# Designing a minibinder for a Cellulomonas siderophore-interacting protein

This site asks a binder to cover two kinds of surface at once. Its loops are rich in aspartates and exposed backbone groups, which are costly to strip of water, while its strands and a neighboring proline-rich stretch offer nonpolar patches.

The target is a siderophore-interacting protein from Cellulomonas, possibly a single domain of it: MGPGGGYTPDLTADHHLLAGDASALPAIAVSLERLGDAATGVAVIEVADRSEEVALHVPDGIALRWVHADGAPPGARLVEAVRALPWPDGRVHAFVHGEAGSVRELRRYLRVERGMAKEDLSISGYWRLGADDEGWRAGKRDWLRGIEDAETAAGLD

The starting design is a helical minibinder of 94 residues: ALEEFQRALAEVRGNPEKEYLLLKRLFVKFAKKFEASDDPALRAAYRNAMEHIIRHFFYLKRRGLLSEHQARVFAGNVKFFGFGDLFERVARQQ

In silico complex, binder last:
Amino acid sequence: MGPGGGYTPDLTADHHLLAGDASALPAIAVSLERLGDAATGVAVIEVADRSEEVALHVPDGIALRWVHADGAPPGARLVEAVRALPWPDGRVHAFVHGEAGSVRELRRYLRVERGMAKEDLSISGYWRLGADDEGWRAGKRDWLRGIEDAETAAGLD
Amino acid sequence: ALEEFQRALAEVRGNPEKEYLLLKRLFVKFAKKFEASDDPALRAAYRNAMEHIIRHFFYLKRRGLLSEHQARVFAGNVKFFGFGDLFERVARQQ
């Protein structure tokens, strides 16, 4: 039970990627606790600067990397950091939440460039730059439809 | 660090699946500790512990106790966290 819906970590995956901005911190924290000692992987969390880093309970097998926006657009440093990761061998499960634009870019990266199956992704936009909460909720269905249409046009499921 | 690995291994010895998962987990833990430390003695201790973890990986592999998939994932994980040179050095000693 995390904020944003029905995410349950896939404990059978060989490697776990968790990525998000500050809005996703509670969901990432819950996911890390649910992963427990059996999981290995990396968590990448973008916050505005070093003062916004918080203490998290991180399993021994998960490396935590803070990324500082330092004035860059929300999610830009997060996307950059995730794209710079070496790609692990084996099956990856990805948990990606935050600003809608960055989440859309990361979903494209994981699905198109890394070939991840839809079943191995838990990805949702929590907010959108330039929209208040009401505006984002009103547009989220169209945002999701646009992503799905682009993936279908690219031959993905 | 080596003592931690040896104690943890003793608790799961004889169960190759649990041994494999332990090697994966503790390798990352010690890699994190190695990177976080400026103390040469601590860095040496964590590197030594990681080396023993890799040696135990090869022990399991040689005895046919790891699947090809598990072996590939572990080796890739070591490389992912920046210790590919250590892995290859140990591999040459087997």

However plausible they look, all structures and binding effects here are computed, not measured. Each step applies substitutions to the template, the best binder up to that point.

## Step 1: p.Lys29Gln, p.Gly76Ala, p.Asn77Asp

Versus the template, this trio is predicted to bind far worse. Binder Lys29, in helix 2, forms a salt bridge with target Asp60, which neutral glutamine cannot keep. In helix 4, binder Gly76 and Asn77 only graze target Asp89 and His15, respectively. The variant has no reliable placement. Losing a positive charge and adding a negative one plausibly suits this acidic site poorly, but the effects cannot be separated. The template stays.

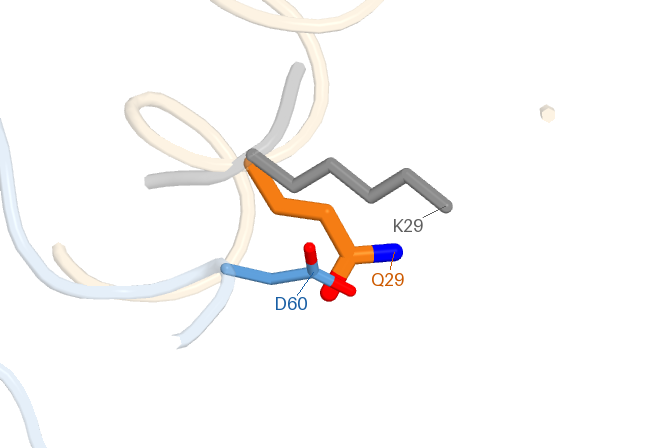
Binder p.Lys29Gln beside target Asp60, with the old side chain in gray, the new one in orange and target residues in blue. In every panel, a dashed line is a polar contact in that particular model; the description keeps to bonds found in a majority of the models.

## Step 2: p.Gly84Ala

According to the prediction, p.Gly84Ala makes the binder better at holding the target. Neither residue makes lasting target contact from this position in helix 5. Alanine favors helices more than glycine does, so a steadier fold is a reasonable inference. Ala84 enters the template.

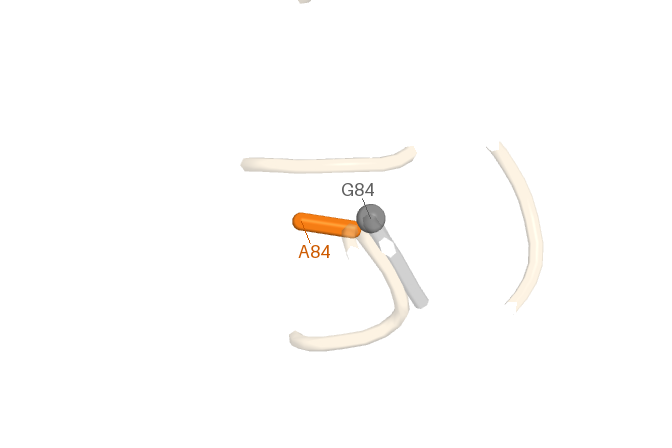
Binder p.Gly84Ala, with no target residue near enough to draw.

## Step 3: p.Glu11Arg, p.Phe57His, p.Ser67Thr

Under these substitutions, computed affinity goes up. None of the positions, in helix 1, helix 3 and a loop, touches the target consistently, yet the pose shifts. Binder Val28 and Lys32 gain contact with target Asp60, the latter by a salt bridge, and binder Arg72 meets target Asp14. Binder Lys24 loses its hydrogen bond to the target Asp14 backbone and its packing against Thr40, while binder Arg25 leaves target Asp37. No single substitution can be credited, and all three carry forward.

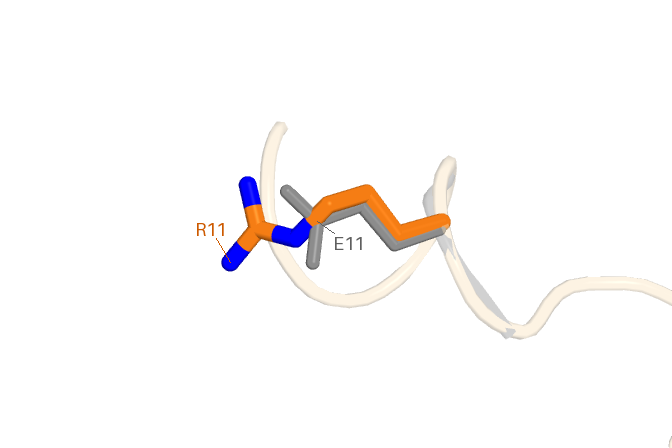
Binder p.Glu11Arg, with the old binder laid onto the new pose and no target residue within drawing range.

## Step 4: p.Lys24Leu, p.Gly76Ala, p.Lys79Ser

The predicted consequence of this set is greatly weakened binding. In the template, binder Lys24 hydrogen-bonds to the backbone of target Ala38, which a leucine side chain cannot do. Binder Gly76 brushes target His15 and Pro88, and binder Lys79 rests against target Pro86. Alanine could crowd the interface and serine could fall short of it, but the variant's pose is too uncertain to tell. The set is dropped.

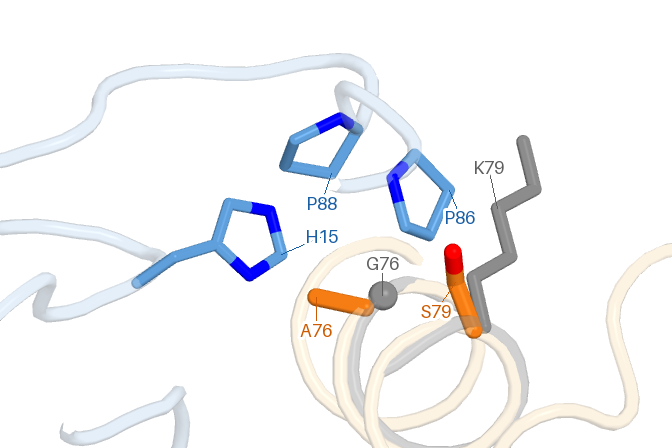
Binder p.Gly76Ala and p.Lys79Ser, laid onto the template's pose near target His15, Pro86 and Pro88.

## Step 5: p.Arg11Glu, p.His57Phe, p.Ala84Gly

Following these reversions, the binder is expected to hold the target far less tightly. None of the replaced residues has a stable target contact, so contacts do not explain why the model finds no dependable pose. Only Thr67 distinguishes this variant from the start, and it appears insufficient alone. The template keeps Arg11, His57 and Ala84.

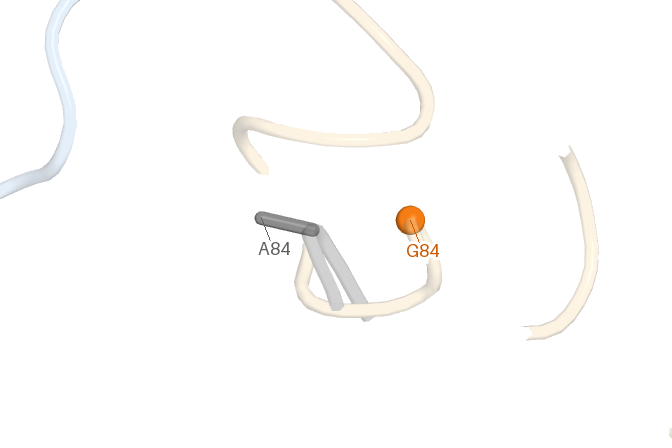
Binder p.Ala84Gly, with no target residue close enough to show.

## Step 6: p.Phe80Leu

Compared with the template, p.Phe80Leu binds far worse in the model. Binder Phe80, in helix 4, lies against target His15, Gly41, Val42 and Pro88, and its backbone hydrogen-bonds to target Arg65. Leucine retains only Gly41 and Pro88. Contacts elsewhere rearrange: binder Lys24 regains target Thr40, for example, while binder Arg72 loses target Asp14. The patch seems to need a broad ring that leucine cannot replace. Phe80 stays.

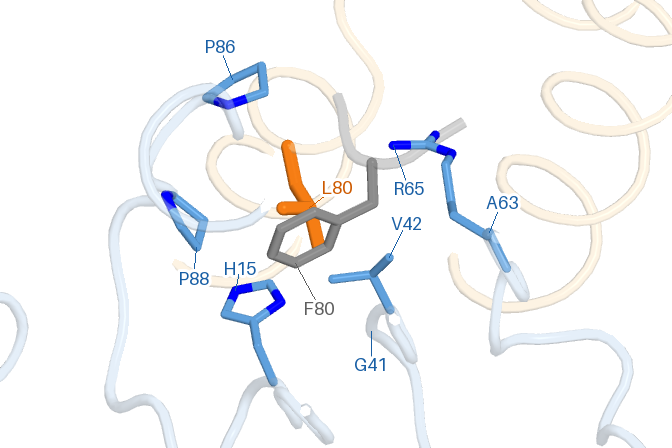
Binder p.Phe80Leu among target His15, Gly41, Val42, Ala63, Arg65, Pro86 and Pro88.

## Step 7: p.Arg72Ser

By prediction, p.Arg72Ser leaves the binder much worse at holding the target. Binder Arg72 lies against target Asp14 and forms a salt bridge with it. Serine has neither the reach nor the charge, which probably explains why no convincing complex emerges. Arg72 is retained.

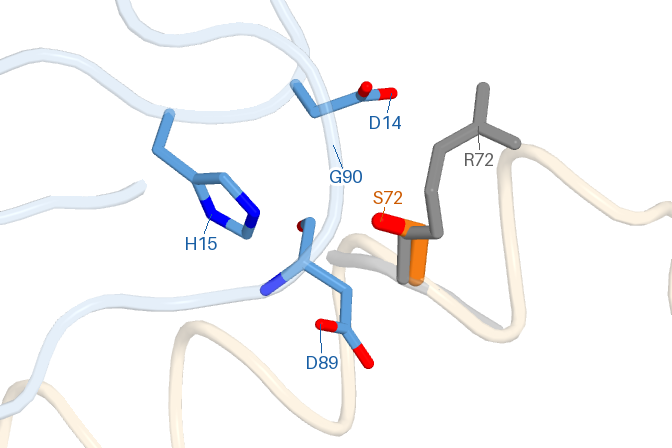
Binder p.Arg72Ser, laid onto the template's pose near target Asp14, His15, Asp89 and Gly90.

## Step 8: p.Asn77Lys

Under p.Asn77Lys, modelled affinity falls sharply. Binder Asn77 sits against target Thr40 and hydrogen-bonds to the backbone of target Gly61. With lysine, the binder cannot be placed reliably. A compact, neutral amide may fit here where a long, charged chain does not, even on an acidic target. The template is unchanged.

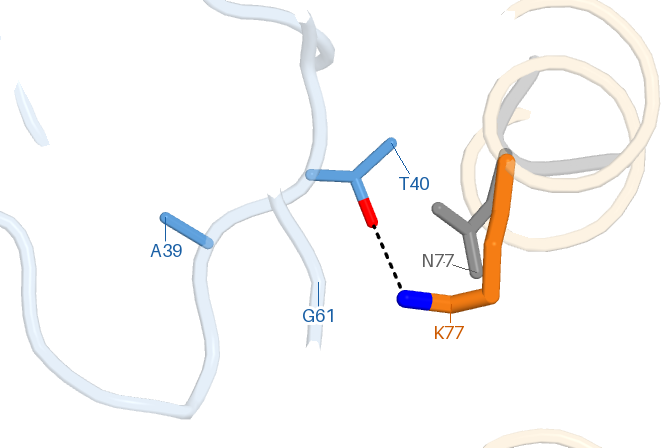
Binder p.Asn77Lys near target Ala39, Thr40 and Gly61.

## Step 9: p.Asn77His, p.Phe80Glu, p.Phe81Met

The expected consequence of this combination is severely weakened binding. Histidine replaces the binder amide that meets target Thr40 and Gly61, and glutamate brings charge to the largely nonpolar patch under binder Phe80. Methionine replaces binder Phe81, whose ring covers target Gly61, Ile62 and Ala63. No trustworthy pose results. Losing Phe80 could suffice, given step 6, but no cause is isolated. None is kept.

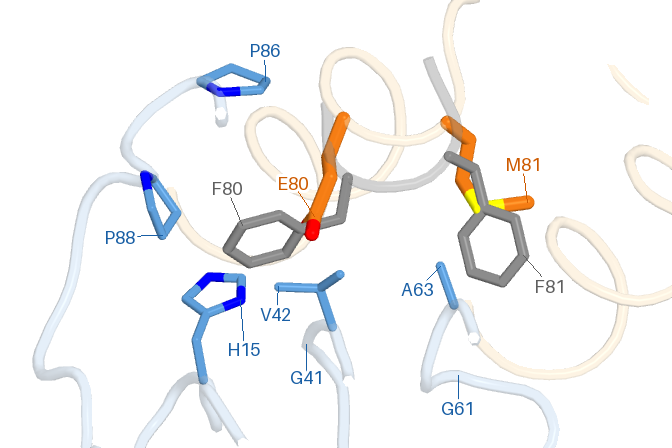
Binder p.Phe80Glu and p.Phe81Met near target His15, Gly41, Val42, Gly61, Ala63, Pro86 and Pro88.

## Step 10: p.Lys33Arg, p.Phe83Tyr, p.Asp85Glu

Following these substitutions, the binder is predicted to grip the target far more tightly. Position 33 in helix 2 and positions 83 and 85 in helix 5 make no persistent target contact, before or after. The pose shifts again, and binder Lys24 recovers its hydrogen bond to the target Asp14 backbone while bonding to and lying against target Thr40. Binder Val28 loses its packing against target Asp60, binder Lys32 its salt bridge there, and binder His69 its packing against target Asp14. The effect is presumably indirect and belongs to the group, which joins the template.

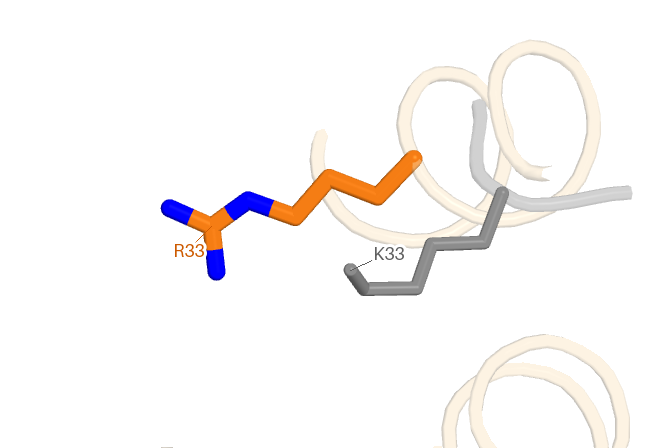
Binder p.Lys33Arg, with no target residue near enough to appear.

## Step 11: p.Val28Ser, p.Val73Ala, p.Asn77Asp

Against the template, this variant is computed to bind far worse. Binder Val28 covers target Gly61, binder Val73 meets target Asp14 and His15, and binder Asn77 now touches target His15. Shrinking both valines removes nonpolar surface, and aspartate adds negative charge near acidic loops. Any of these could underlie the lack of a credible pose. The template stands.

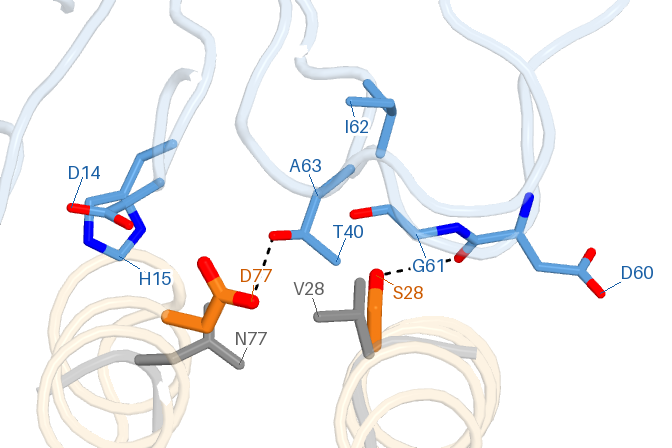
Binder p.Val28Ser and p.Asn77Asp near target Asp14, His15, Thr40, Asp60, Gly61, Ile62 and Ala63.

## Step 12: p.Lys24Ile

The prediction has p.Lys24Ile making the binder much worse at holding the target. Binder Lys24 hydrogen-bonds to target Thr40 and the Asp14 backbone. Isoleucine has no side-chain donor, and the variant's placement is unresolved. As with the leucine in step 4, hydrocarbon seems a poor replacement for this amine. Lys24 remains.

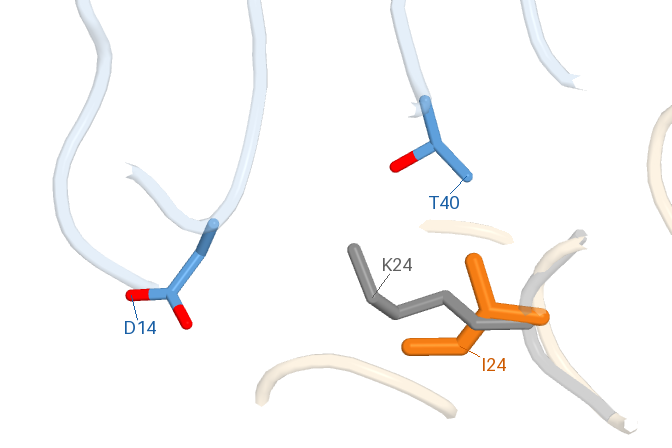
Binder p.Lys24Ile, laid onto the template's pose beside target Asp14 and Thr40.

## Step 13: p.Lys32Leu

With p.Lys32Leu, predicted affinity drops steeply. Binder Lys32 hydrogen-bonds to the backbone of target Pro59, Asp60 and Ile62, and lies against Ile62 and Ala63. Leucine keeps only the Ala63 contact. Binder Lys29 also loses its backbone bond to target Asp60, and binder Phe81 leaves target Ala63. The loop's carbonyls likely need the lysine's ammonium group, so Lys32 is kept.

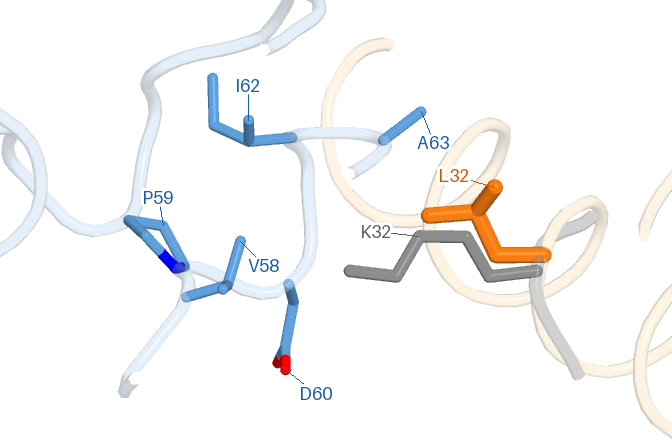
Binder p.Lys32Leu near target Val58, Pro59, Asp60, Ile62 and Ala63.

## Step 14: p.Lys29Pro

The modelled consequence of p.Lys29Pro is much weaker binding. Binder Lys29 engages target Asp60 through packing, a salt bridge and a backbone-to-backbone hydrogen bond. Proline removes the charge, as glutamine does in step 1, and may also kink helix 2. No dependable pose is found, and the substitution is discarded.

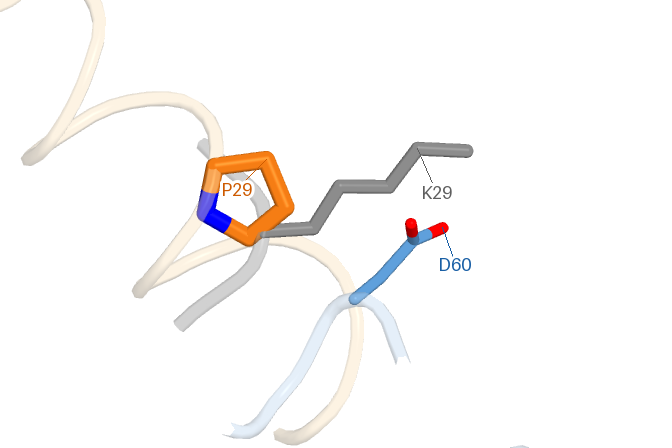
Binder p.Lys29Pro beside target Asp60.

## Step 15: p.Arg25Met

Following p.Arg25Met, the binder is expected to bind the target more tightly. In the template, binder Arg25 lies against target Asp37 and Asp60 without a salt bridge. Methionine instead rests on target Ala38, plausibly a better match than a partly buried, unpaired charge. The gain comes although binder Lys29 loses its backbone bond to target Asp60 and binder Lys32 its contact with target Ala63. Met25 is adopted.

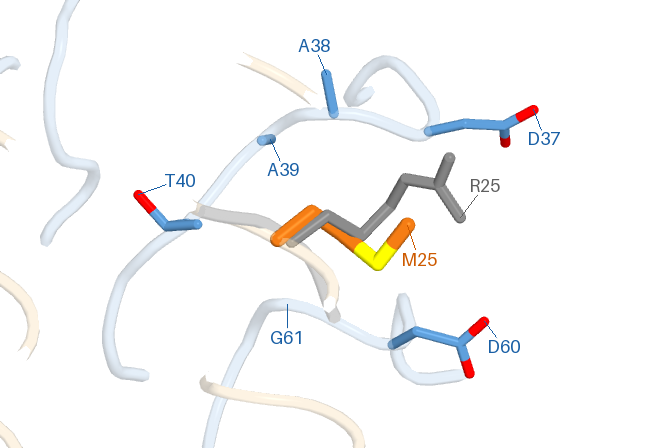
Binder p.Arg25Met near target Asp37, Ala38, Ala39, Thr40, Asp60 and Gly61.

## What this target wants from a binder

The best design comes from step 15, with a confidently modelled interface and predicted binding far better than the start. It carries p.Glu11Arg, p.Arg25Met, p.Lys33Arg, p.Phe57His, p.Ser67Thr, p.Phe83Tyr, p.Gly84Ala and p.Asp85Glu.

Its sequence is: ALEEFQRALARVRGNPEKEYLLLKMLFVKFAKRFEASDDPALRAAYRNAMEHIIRHHFYLKRRGLLTEHQARVFAGNVKFFGYAELFERVARQQ

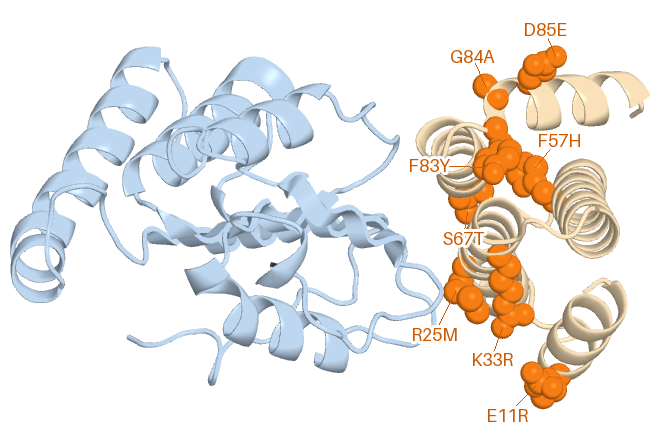
The final complex, with the target in pale blue, the binder in pale orange and side chains that differ from the start as orange spheres.

On binder helix 2, the predictions favor lysines with specific partners: Lys24 for target Thr40 and the Asp14 backbone, Lys29 for the target Asp60 carboxylate, and Lys32 for the backbone of target Pro59, Asp60 and Ile62. Between them, nonpolar Met25 and Val28 cover target Ala38 and Gly61.

On binder helix 4, they favor an aromatic ring at position 80, which spans target His15, Val42 and Leu85 through Pro88. They also favor long, cationic Arg72, finally beside target Asp89, and compact, neutral Asn77. Binder Phe81 covers target Gly41 and Ala63, and binder His69 and Val73 meet target Asp14, though none of these is tested alone.

The predictions argue against aliphatic replacements for Lys24 or Lys32, proline at 29, smaller side chains at 72 or 80, and charge at 77. They reward several changes away from the interface, so those positions deserve attention, provided the lysines and the central phenylalanine stay in place.